# Reading a minibinder interface on an AraC-type domain

A leucine set in a short polar loop is the most distinctive residue of this site. The target was an AraC-type arabinose-binding/dimerisation domain-containing protein from Hyellaceae, and the binder was a 67-residue minibinder. All structures and effects here came from computation, and none was measured.

Target sequence: MEQNSLVKLLDFRQHQASHDFVPNPAVISSNLGKTIHLELHRQPEFETIEHQHIMHVIACGVTNTSAPGERFLDGKVCAERRELGDIAIIPAGIAHRCNWKVAAEFGILAVEPALLQQVSLGLVDSDRIELIPQFMNKQDQLIQGIFTTLKNESDRN

Starting binder: MEELSEEERRERSRALNVFAKILNGEDPEERYTEEEVEKLSEEEYEEHEREFLRFLVERNEEFRRLN

The binder's first helix lay against that leucine, target L32, and along the target helix bearing I146, T149, L150 and E153. Its third helix covered target I36, V111, L115, V119 and L142. Each design was built on, and compared with, the best so far, called the baseline. Mutated residues always belong to the binder, and the residues they touch belong to the target.

## 1. E46P, L56R, V57F

In the third helix, E46 formed a salt bridge with target K34, L56 packed against L142, and V57 against S120 and L123. With these mutations, predicted binding fell sharply. No reliable pose emerged. A helix-disrupting proline, a charge on a nonpolar surface or the added bulk could each have been responsible.

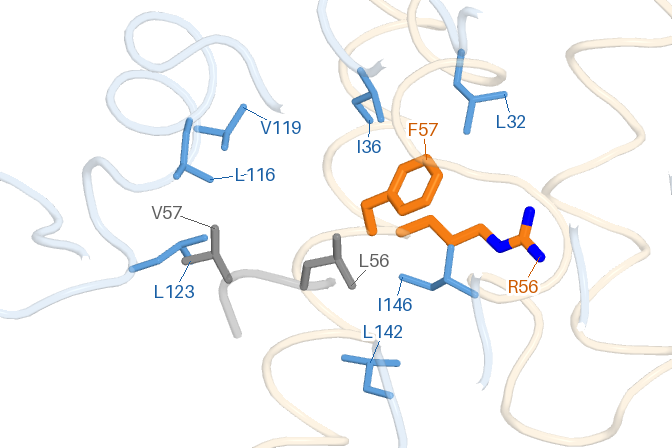
V57F and L56R are overlaid on the earlier pose near target V119, L123 and L142, with old side chains gray, new ones orange and target residues blue. In every panel, a dashed line is a polar contact in that particular model; a bond that most other predictions lack is treated as absent in the text.

## 2. F19N, L53F, L56K

F19 rested on target L32, L53 sat among I36, V111, L115 and V119, and L56 met L142. This set was predicted to be strongly affinity-reducing. The binder could not be placed with confidence, plausibly because polar groups replaced hydrophobic ones while a ring crowded position 53.

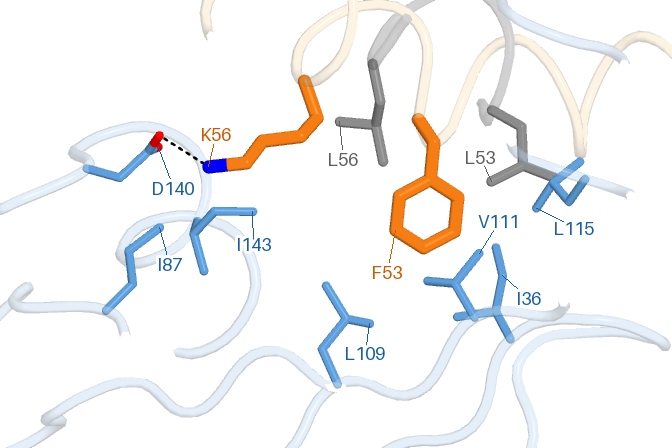
L53F and L56K are shown with target I36, V111, L115 and I143.

## 3. E11K, E61P

E11, in the first helix, touched target S30, and loop residue E61 touched V124. Binding was modelled for the pair, which helped greatly, and this became the baseline. The pose shifted. K11 reached target S29 and made a backbone hydrogen bond with S30, while binder R14 gained I28 and a hydrogen bond to the S29 backbone. P61 had no steady partner but may have stiffened its loop. Neither mutation could be credited alone.

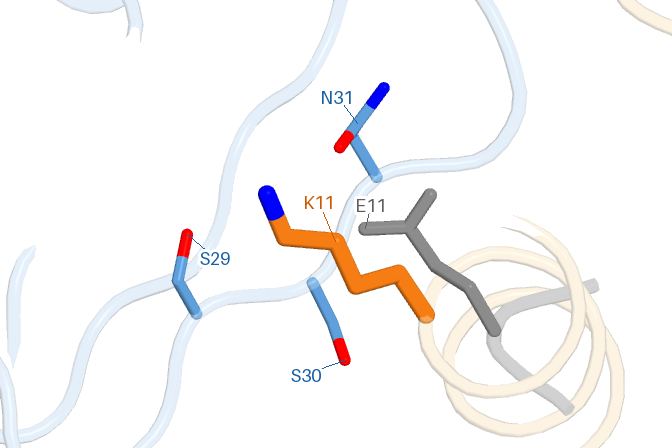
E11K is shown with target S29, S30 and N31.

## 4. E49L, L53W

E49 hydrogen-bonded to the backbone of target G33, T35 and I36, while L53 packed on V111, L115, L116 and V119. Once both were replaced, computed binding dropped steeply. No dependable pose remained. Leucine's side chain cannot form those hydrogen bonds, and tryptophan was probably too large.

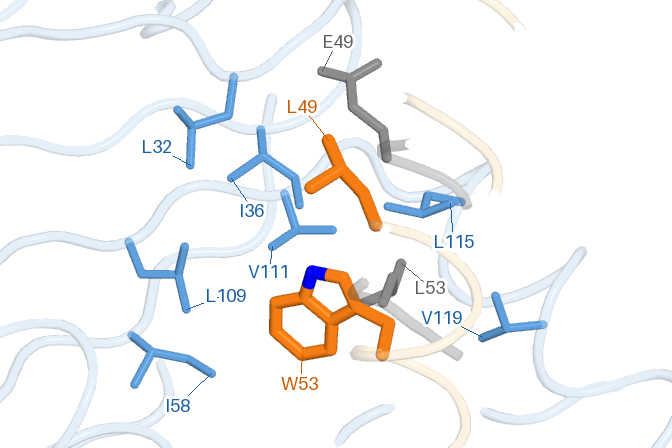
L53W and E49L are shown with target I36, V111, L115 and V119.

## 5. R12S, R31D

R12 lay against target L32, and loop residue R31 formed a salt bridge with E153, close to R156. The prediction classed the pair as strongly affinity-reducing. The pose was unresolved. Serine offers little packing surface, and aspartate would likely repel target E153.

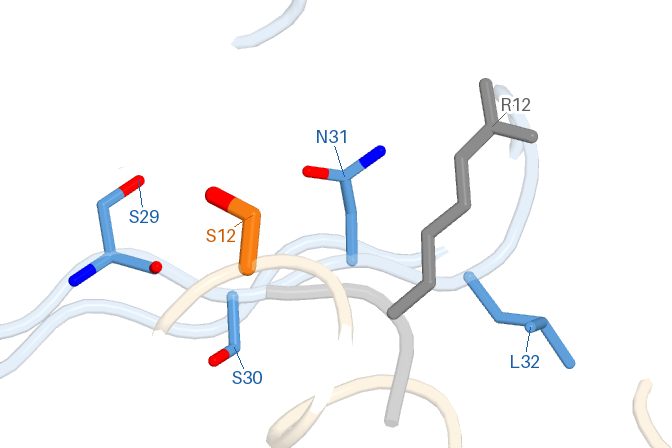
R12S is overlaid on the earlier pose beside target S30, N31 and L32.

## 6. R14T, A15H

R14 packed on target I28, L150, E153 and S154 and hydrogen-bonded to the S29 backbone, while A15 touched N31 and L32. In the model, these mutations neither helped nor hurt binding appreciably, and the baseline stayed. T14 only grazed target L150 and E153, but H15 hydrogen-bonded to S30 and packed on L32. Either the changes offset each other or the arginine contributed little.

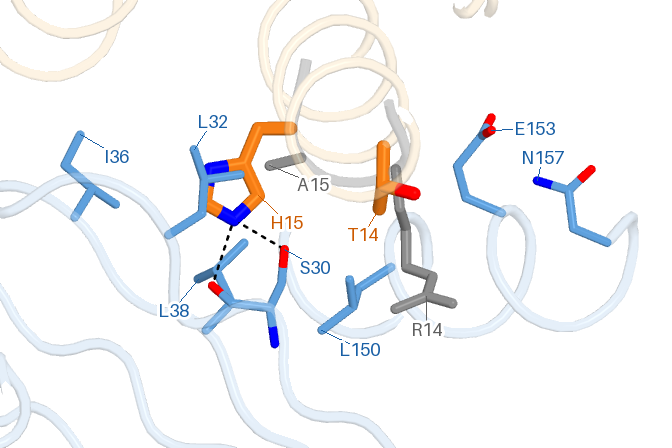
R14T and A15H are shown with target S30, L32, L150 and E153.

## 7. K11D, F19M

K11 engaged target S29 and S30, and F19 packed on L32 and I36. With this pair applied, predicted binding went down. D11 hardly reached the serines, and M19 had no steady contact. The short aspartate, the loss of the ring, or both may have loosened the hold on this loop.

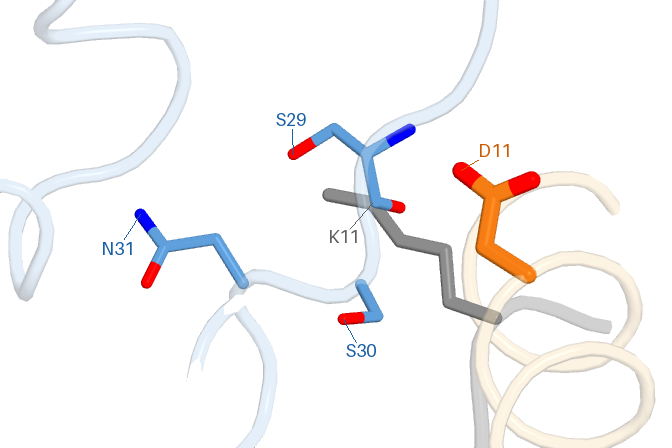
K11D is shown with target S29, S30 and N31.

## 8. K11E, L16A, L53I

K11 contacted target S29 and S30, L16 touched L32, and L53 occupied the patch around V111 and L115. The combination was computed to be strongly affinity-reducing. E11 kept the serines and hydrogen-bonded to target H15, A16 scarcely met L32, and I53 exchanged L116 for I36. Farther along, binder N60 and E62 lost their bonds to target D140 and K138. Isoleucine's branching may have reseated the helix, though its effect was not isolated.

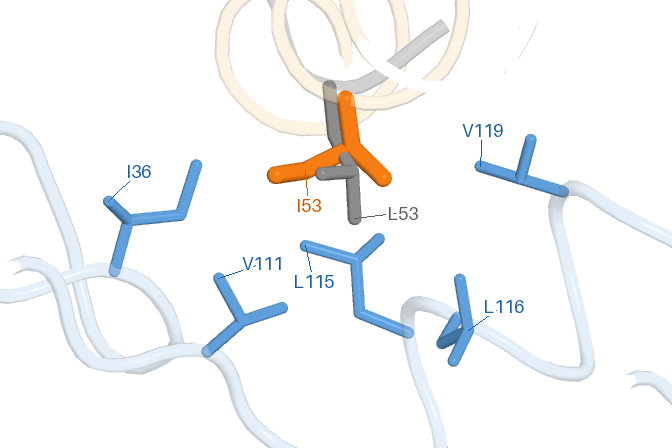
L53I is shown with target I36, V111, L115, L116 and V119.

## 9. R12E, D27N

R12 packed on target L32, and loop residue D27 paired with R156 near E153. When modelled, these mutations hurt binding badly. No credible pose was found. As in design 5, losing R12 coincided with losing a salt bridge, so the two possible causes remained entangled.

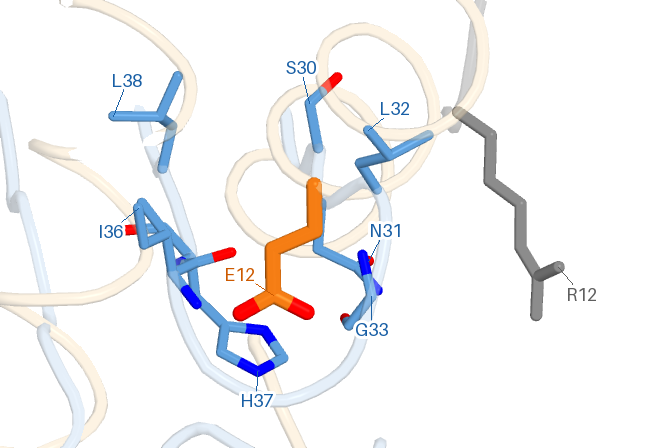
R12E is overlaid on the earlier pose near target N31, L32 and I36.

## 10. Y45N, L66I

Y45, in the third helix, packed on target L32, while L66, near the C-terminus, had no steady partner. With both changed, predicted binding fell a long way. The placement was uncertain. Loss of the tyrosine ring seemed the likelier cause, since the other exchange was conservative.

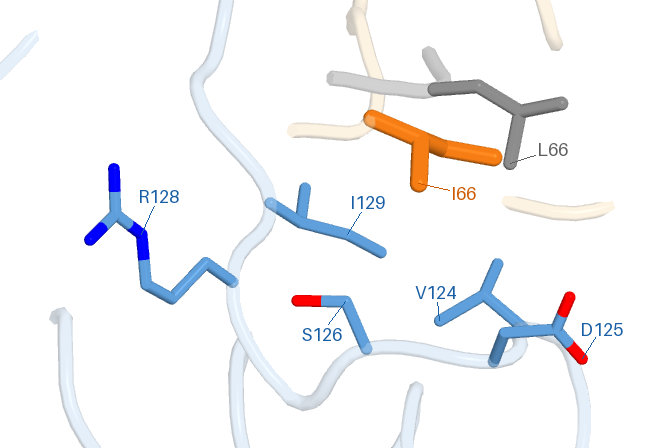
L66I is shown with target V124, R128 and I129.

## 11. A15Q, D27I

A15 sat against target N31 and L32, and D27 formed its salt bridge with R156. This pair was predicted to be strongly affinity-reducing. Q15 hydrogen-bonded to target S30 and the I36 backbone, but binder K11 and R14 lost their hydrogen bonds, and I27 had no steady partner. Because position 15 had accepted histidine, suspicion fell more on the missing aspartate.

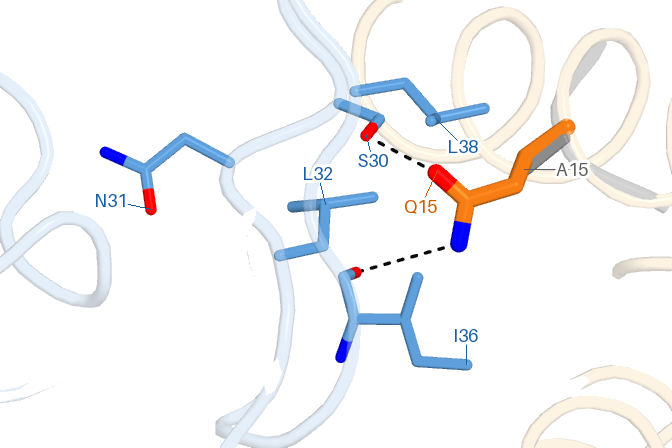
A15Q is shown with target S30, N31, L32 and I36.

## 12. K11E, S13L, E26L

K11 touched target S29 and S30, whereas S13 and E26 had no steady contacts. Evaluated computationally, the set hurt binding. E11 packed on both serines and L32, while binder A15 and L16 lost L32. Neither new leucine found a partner, and the contacts did not clearly explain the decline.

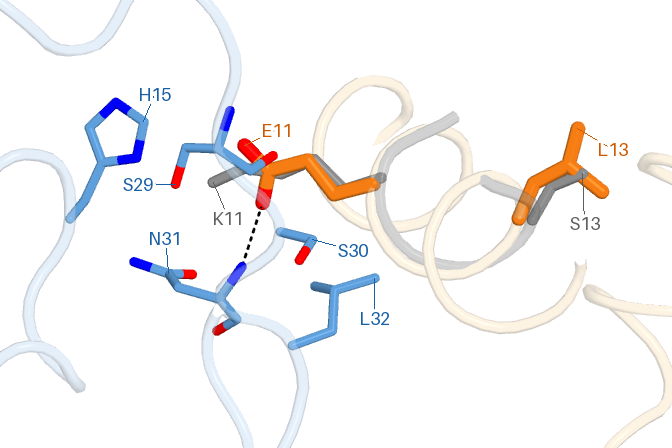
K11E and S13L are shown with target S29, S30 and L32.

## 13. F19L, I22L, R54Y

F19 packed on target L32 and I36, I22 on I146, and R54 brushed V119 and L123. With these mutations, modelled binding dropped sharply. L22 kept target I146 and Y54 packed on V119 and L123, but L19 only skimmed L32. Every design replacing F19 had fared worse, suggesting that its ring mattered, although it was never changed alone.

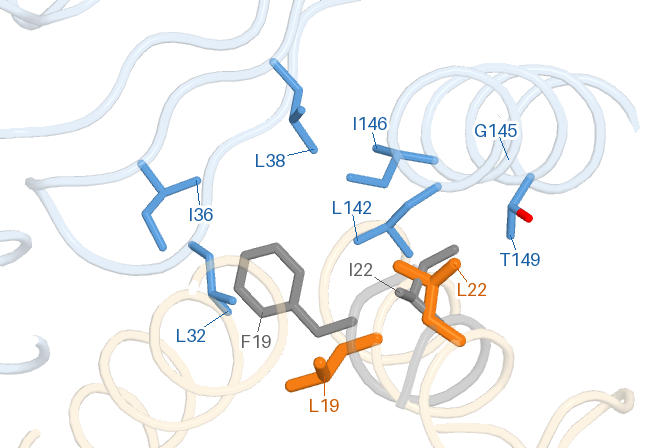
I22L and F19L are shown with target L32, I36 and I146.

## 14. K11E, N60S, E62T

K11 contacted target S29 and S30. In the loop after the third helix, N60 hydrogen-bonded to target D140, and E62 packed on I89 and paired with K138. The set was predicted to be affinity-enhancing and became the baseline.

E11, the starting residue restored, kept the serines and hydrogen-bonded to the target L32 backbone. S60 retained D140, while T62 bonded to it through both backbone and side chain and packed on I58 and I89. Binder V57 and F63 also gained target I129. K11E had appeared in two poorer designs, so the loop was the likelier source of the gain: small hydroxyl residues plausibly suit D140 better than a nearby glutamate does.

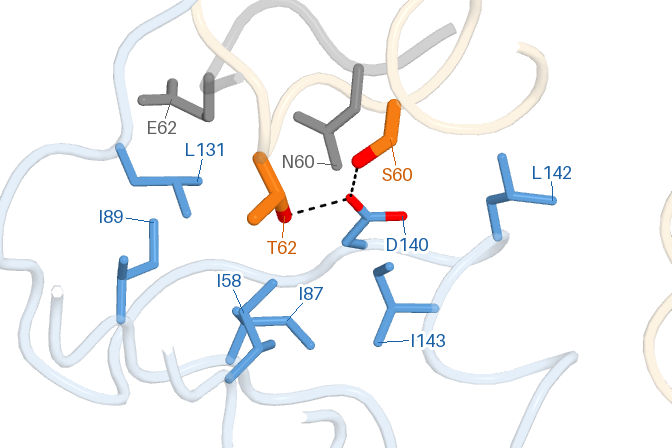
E62T and N60S are shown with target I58, I89 and D140.

## 15. E7S, V18F, E46T

E7 grazed target H15, V18 packed on T149, L150 and E153, and E46 had no steady partner. In the prediction, these mutations hurt binding. S7 had no steady contact, and T46 brushed target L115. F18 reached L38 and I146, but binder E11 lost target S29 and S30, and R14 lost I28. The ring may have pushed the first helix out of position.

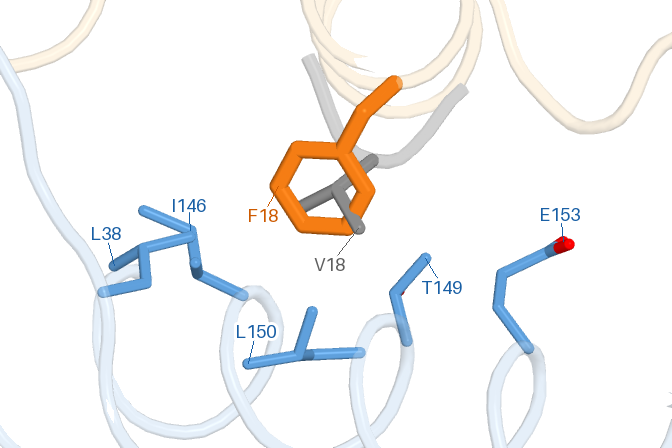
V18F is shown with target L38, I146, T149 and L150.

## 16. S13L, R14T, L66F

S13 had no steady contact, and R14 engaged target I28, S29 and L150. L66 now made a backbone hydrogen bond with target R128 and packed on E130. With all three replaced, predicted binding stayed about flat, and the baseline was kept. L13 found no partner, T14 only brushed target L150 and E153, and F66 preserved the leucine's contacts. The arginine again appeared dispensable.

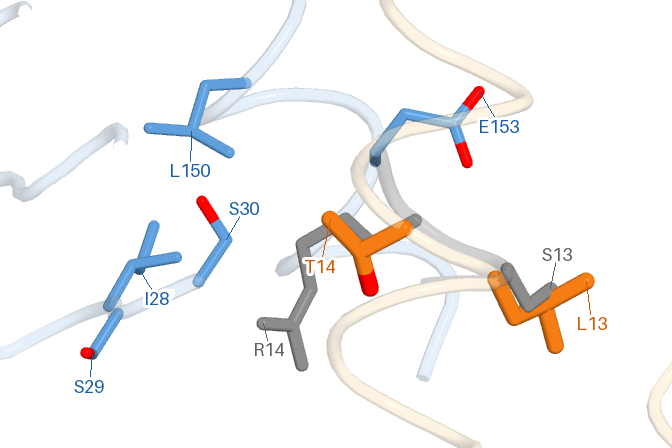
R14T and S13L are shown with target I28, S29, L150 and E153.

## 17. E11S, R14I, L66V

E11 touched target S29, S30 and the L32 backbone, R14 met I28, S29 and L150, and L66 lay along R128 and E130. The set was computed to be roughly affinity-neutral and was not carried forward. S11 hydrogen-bonded to the backbone of target N31 and L32, I14 packed on S30, and V66 kept the existing contacts. Backbone pairing probably explained the tolerance at position 66.

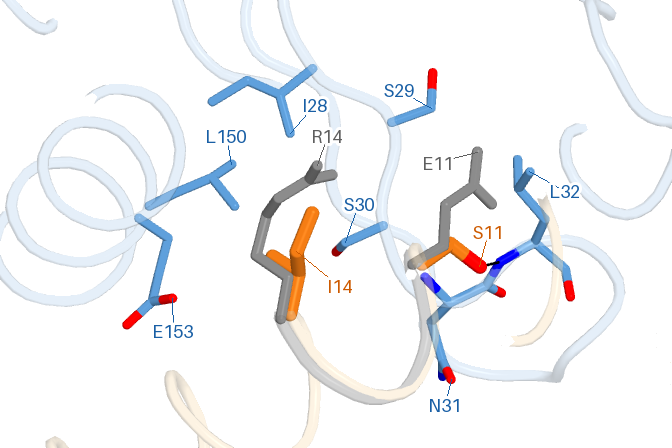
E11S and R14I are shown with target S30, N31 and L32.

## 18. V18I, R64Y

V18 packed on target T149, L150 and E153. R64 paired its backbone with E130 and lay near the like charge of K138. When modelled, the pair hurt binding. Y64 kept the pairing and added target I132, while I18 and binder N17 both lost E153. Together with design 15, this hinted that position 18 had little spare room.

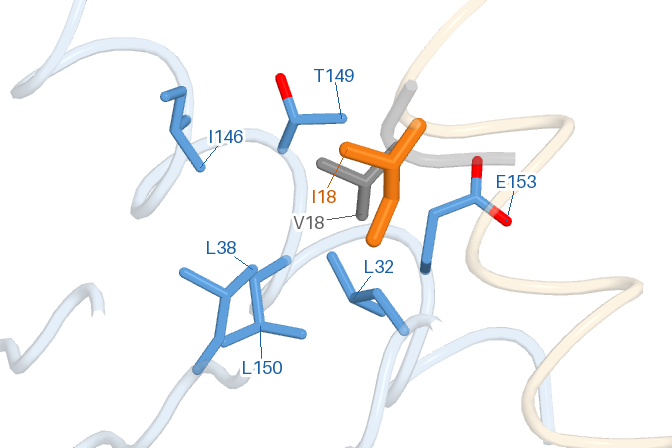
V18I is shown with target T149, L150 and E153.

## 19. T62S, L66Q

T62 hydrogen-bonded to target D140 and packed on I58 and I89, while L66 contacted R128 and E130. With these mutations, predicted binding stayed about level. S62 kept a hydrogen bond to D140 but lost the packing, and Q66 had no steady contact. Binder F63 replaced R64 in pairing with target E130, so the tail apparently adjusted, and the hydroxyl at 62 may have mattered more than the methyl.

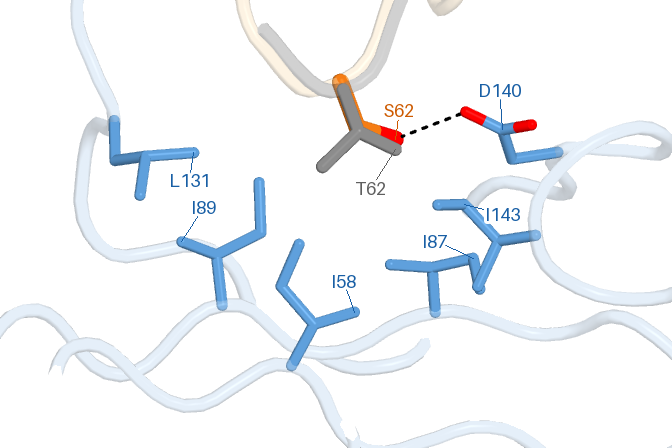
T62S is shown with target I58, I89 and D140.

## What this target wants from a binder

Design 14 was the best overall, with a confidently modelled interface and far better predicted binding than the start. Its net changes were N60S, E61P and E62T.

Final binder: MEELSEEERRERSRALNVFAKILNGEDPEERYTEEEVEKLSEEEYEEHEREFLRFLVERSPTFRRLN

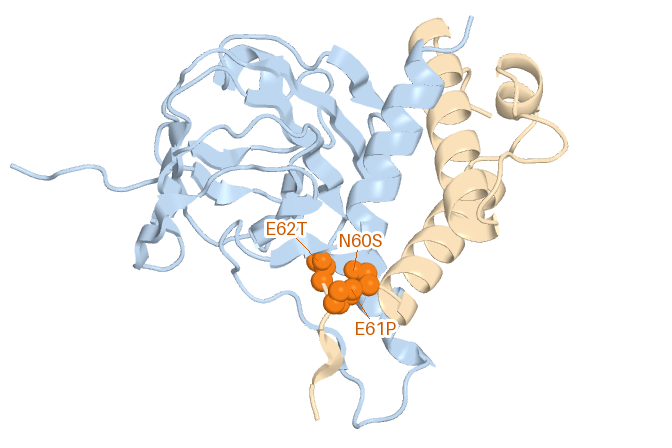
The whole final complex shows the target in pale blue, the binder in pale orange and side chains that differ from the start as orange spheres.

Because mutations always came in groups, each positional preference is an inference. The predictions favored a closely fitted hydrophobic core: binder L53 against target V111, L115, L116 and V119, L56 against L142 and I146, F19 against I36, and a compact V18 against T149 and L150.

Around that core, they favored polar partners: binder E49 for the backbone of target T35 and I36, D27 for R156, and R31 for E153, with R12 and Y45 retained beside the L32 loop. After the third helix, they favored proline at 61 between small hydroxyl residues that bonded to target D140, followed by backbone pairing along R128 to E130. Binder positions 14 and 66 accepted varied side chains, and position 11 accepted lysine, glutamate or serine, depending on context.

The predictions disfavored designs that added bulk at binder position 18, reshaped L53, put a positive charge at 56, removed the rings at 19 or 45, or stripped the charges from 27, 31 or 49.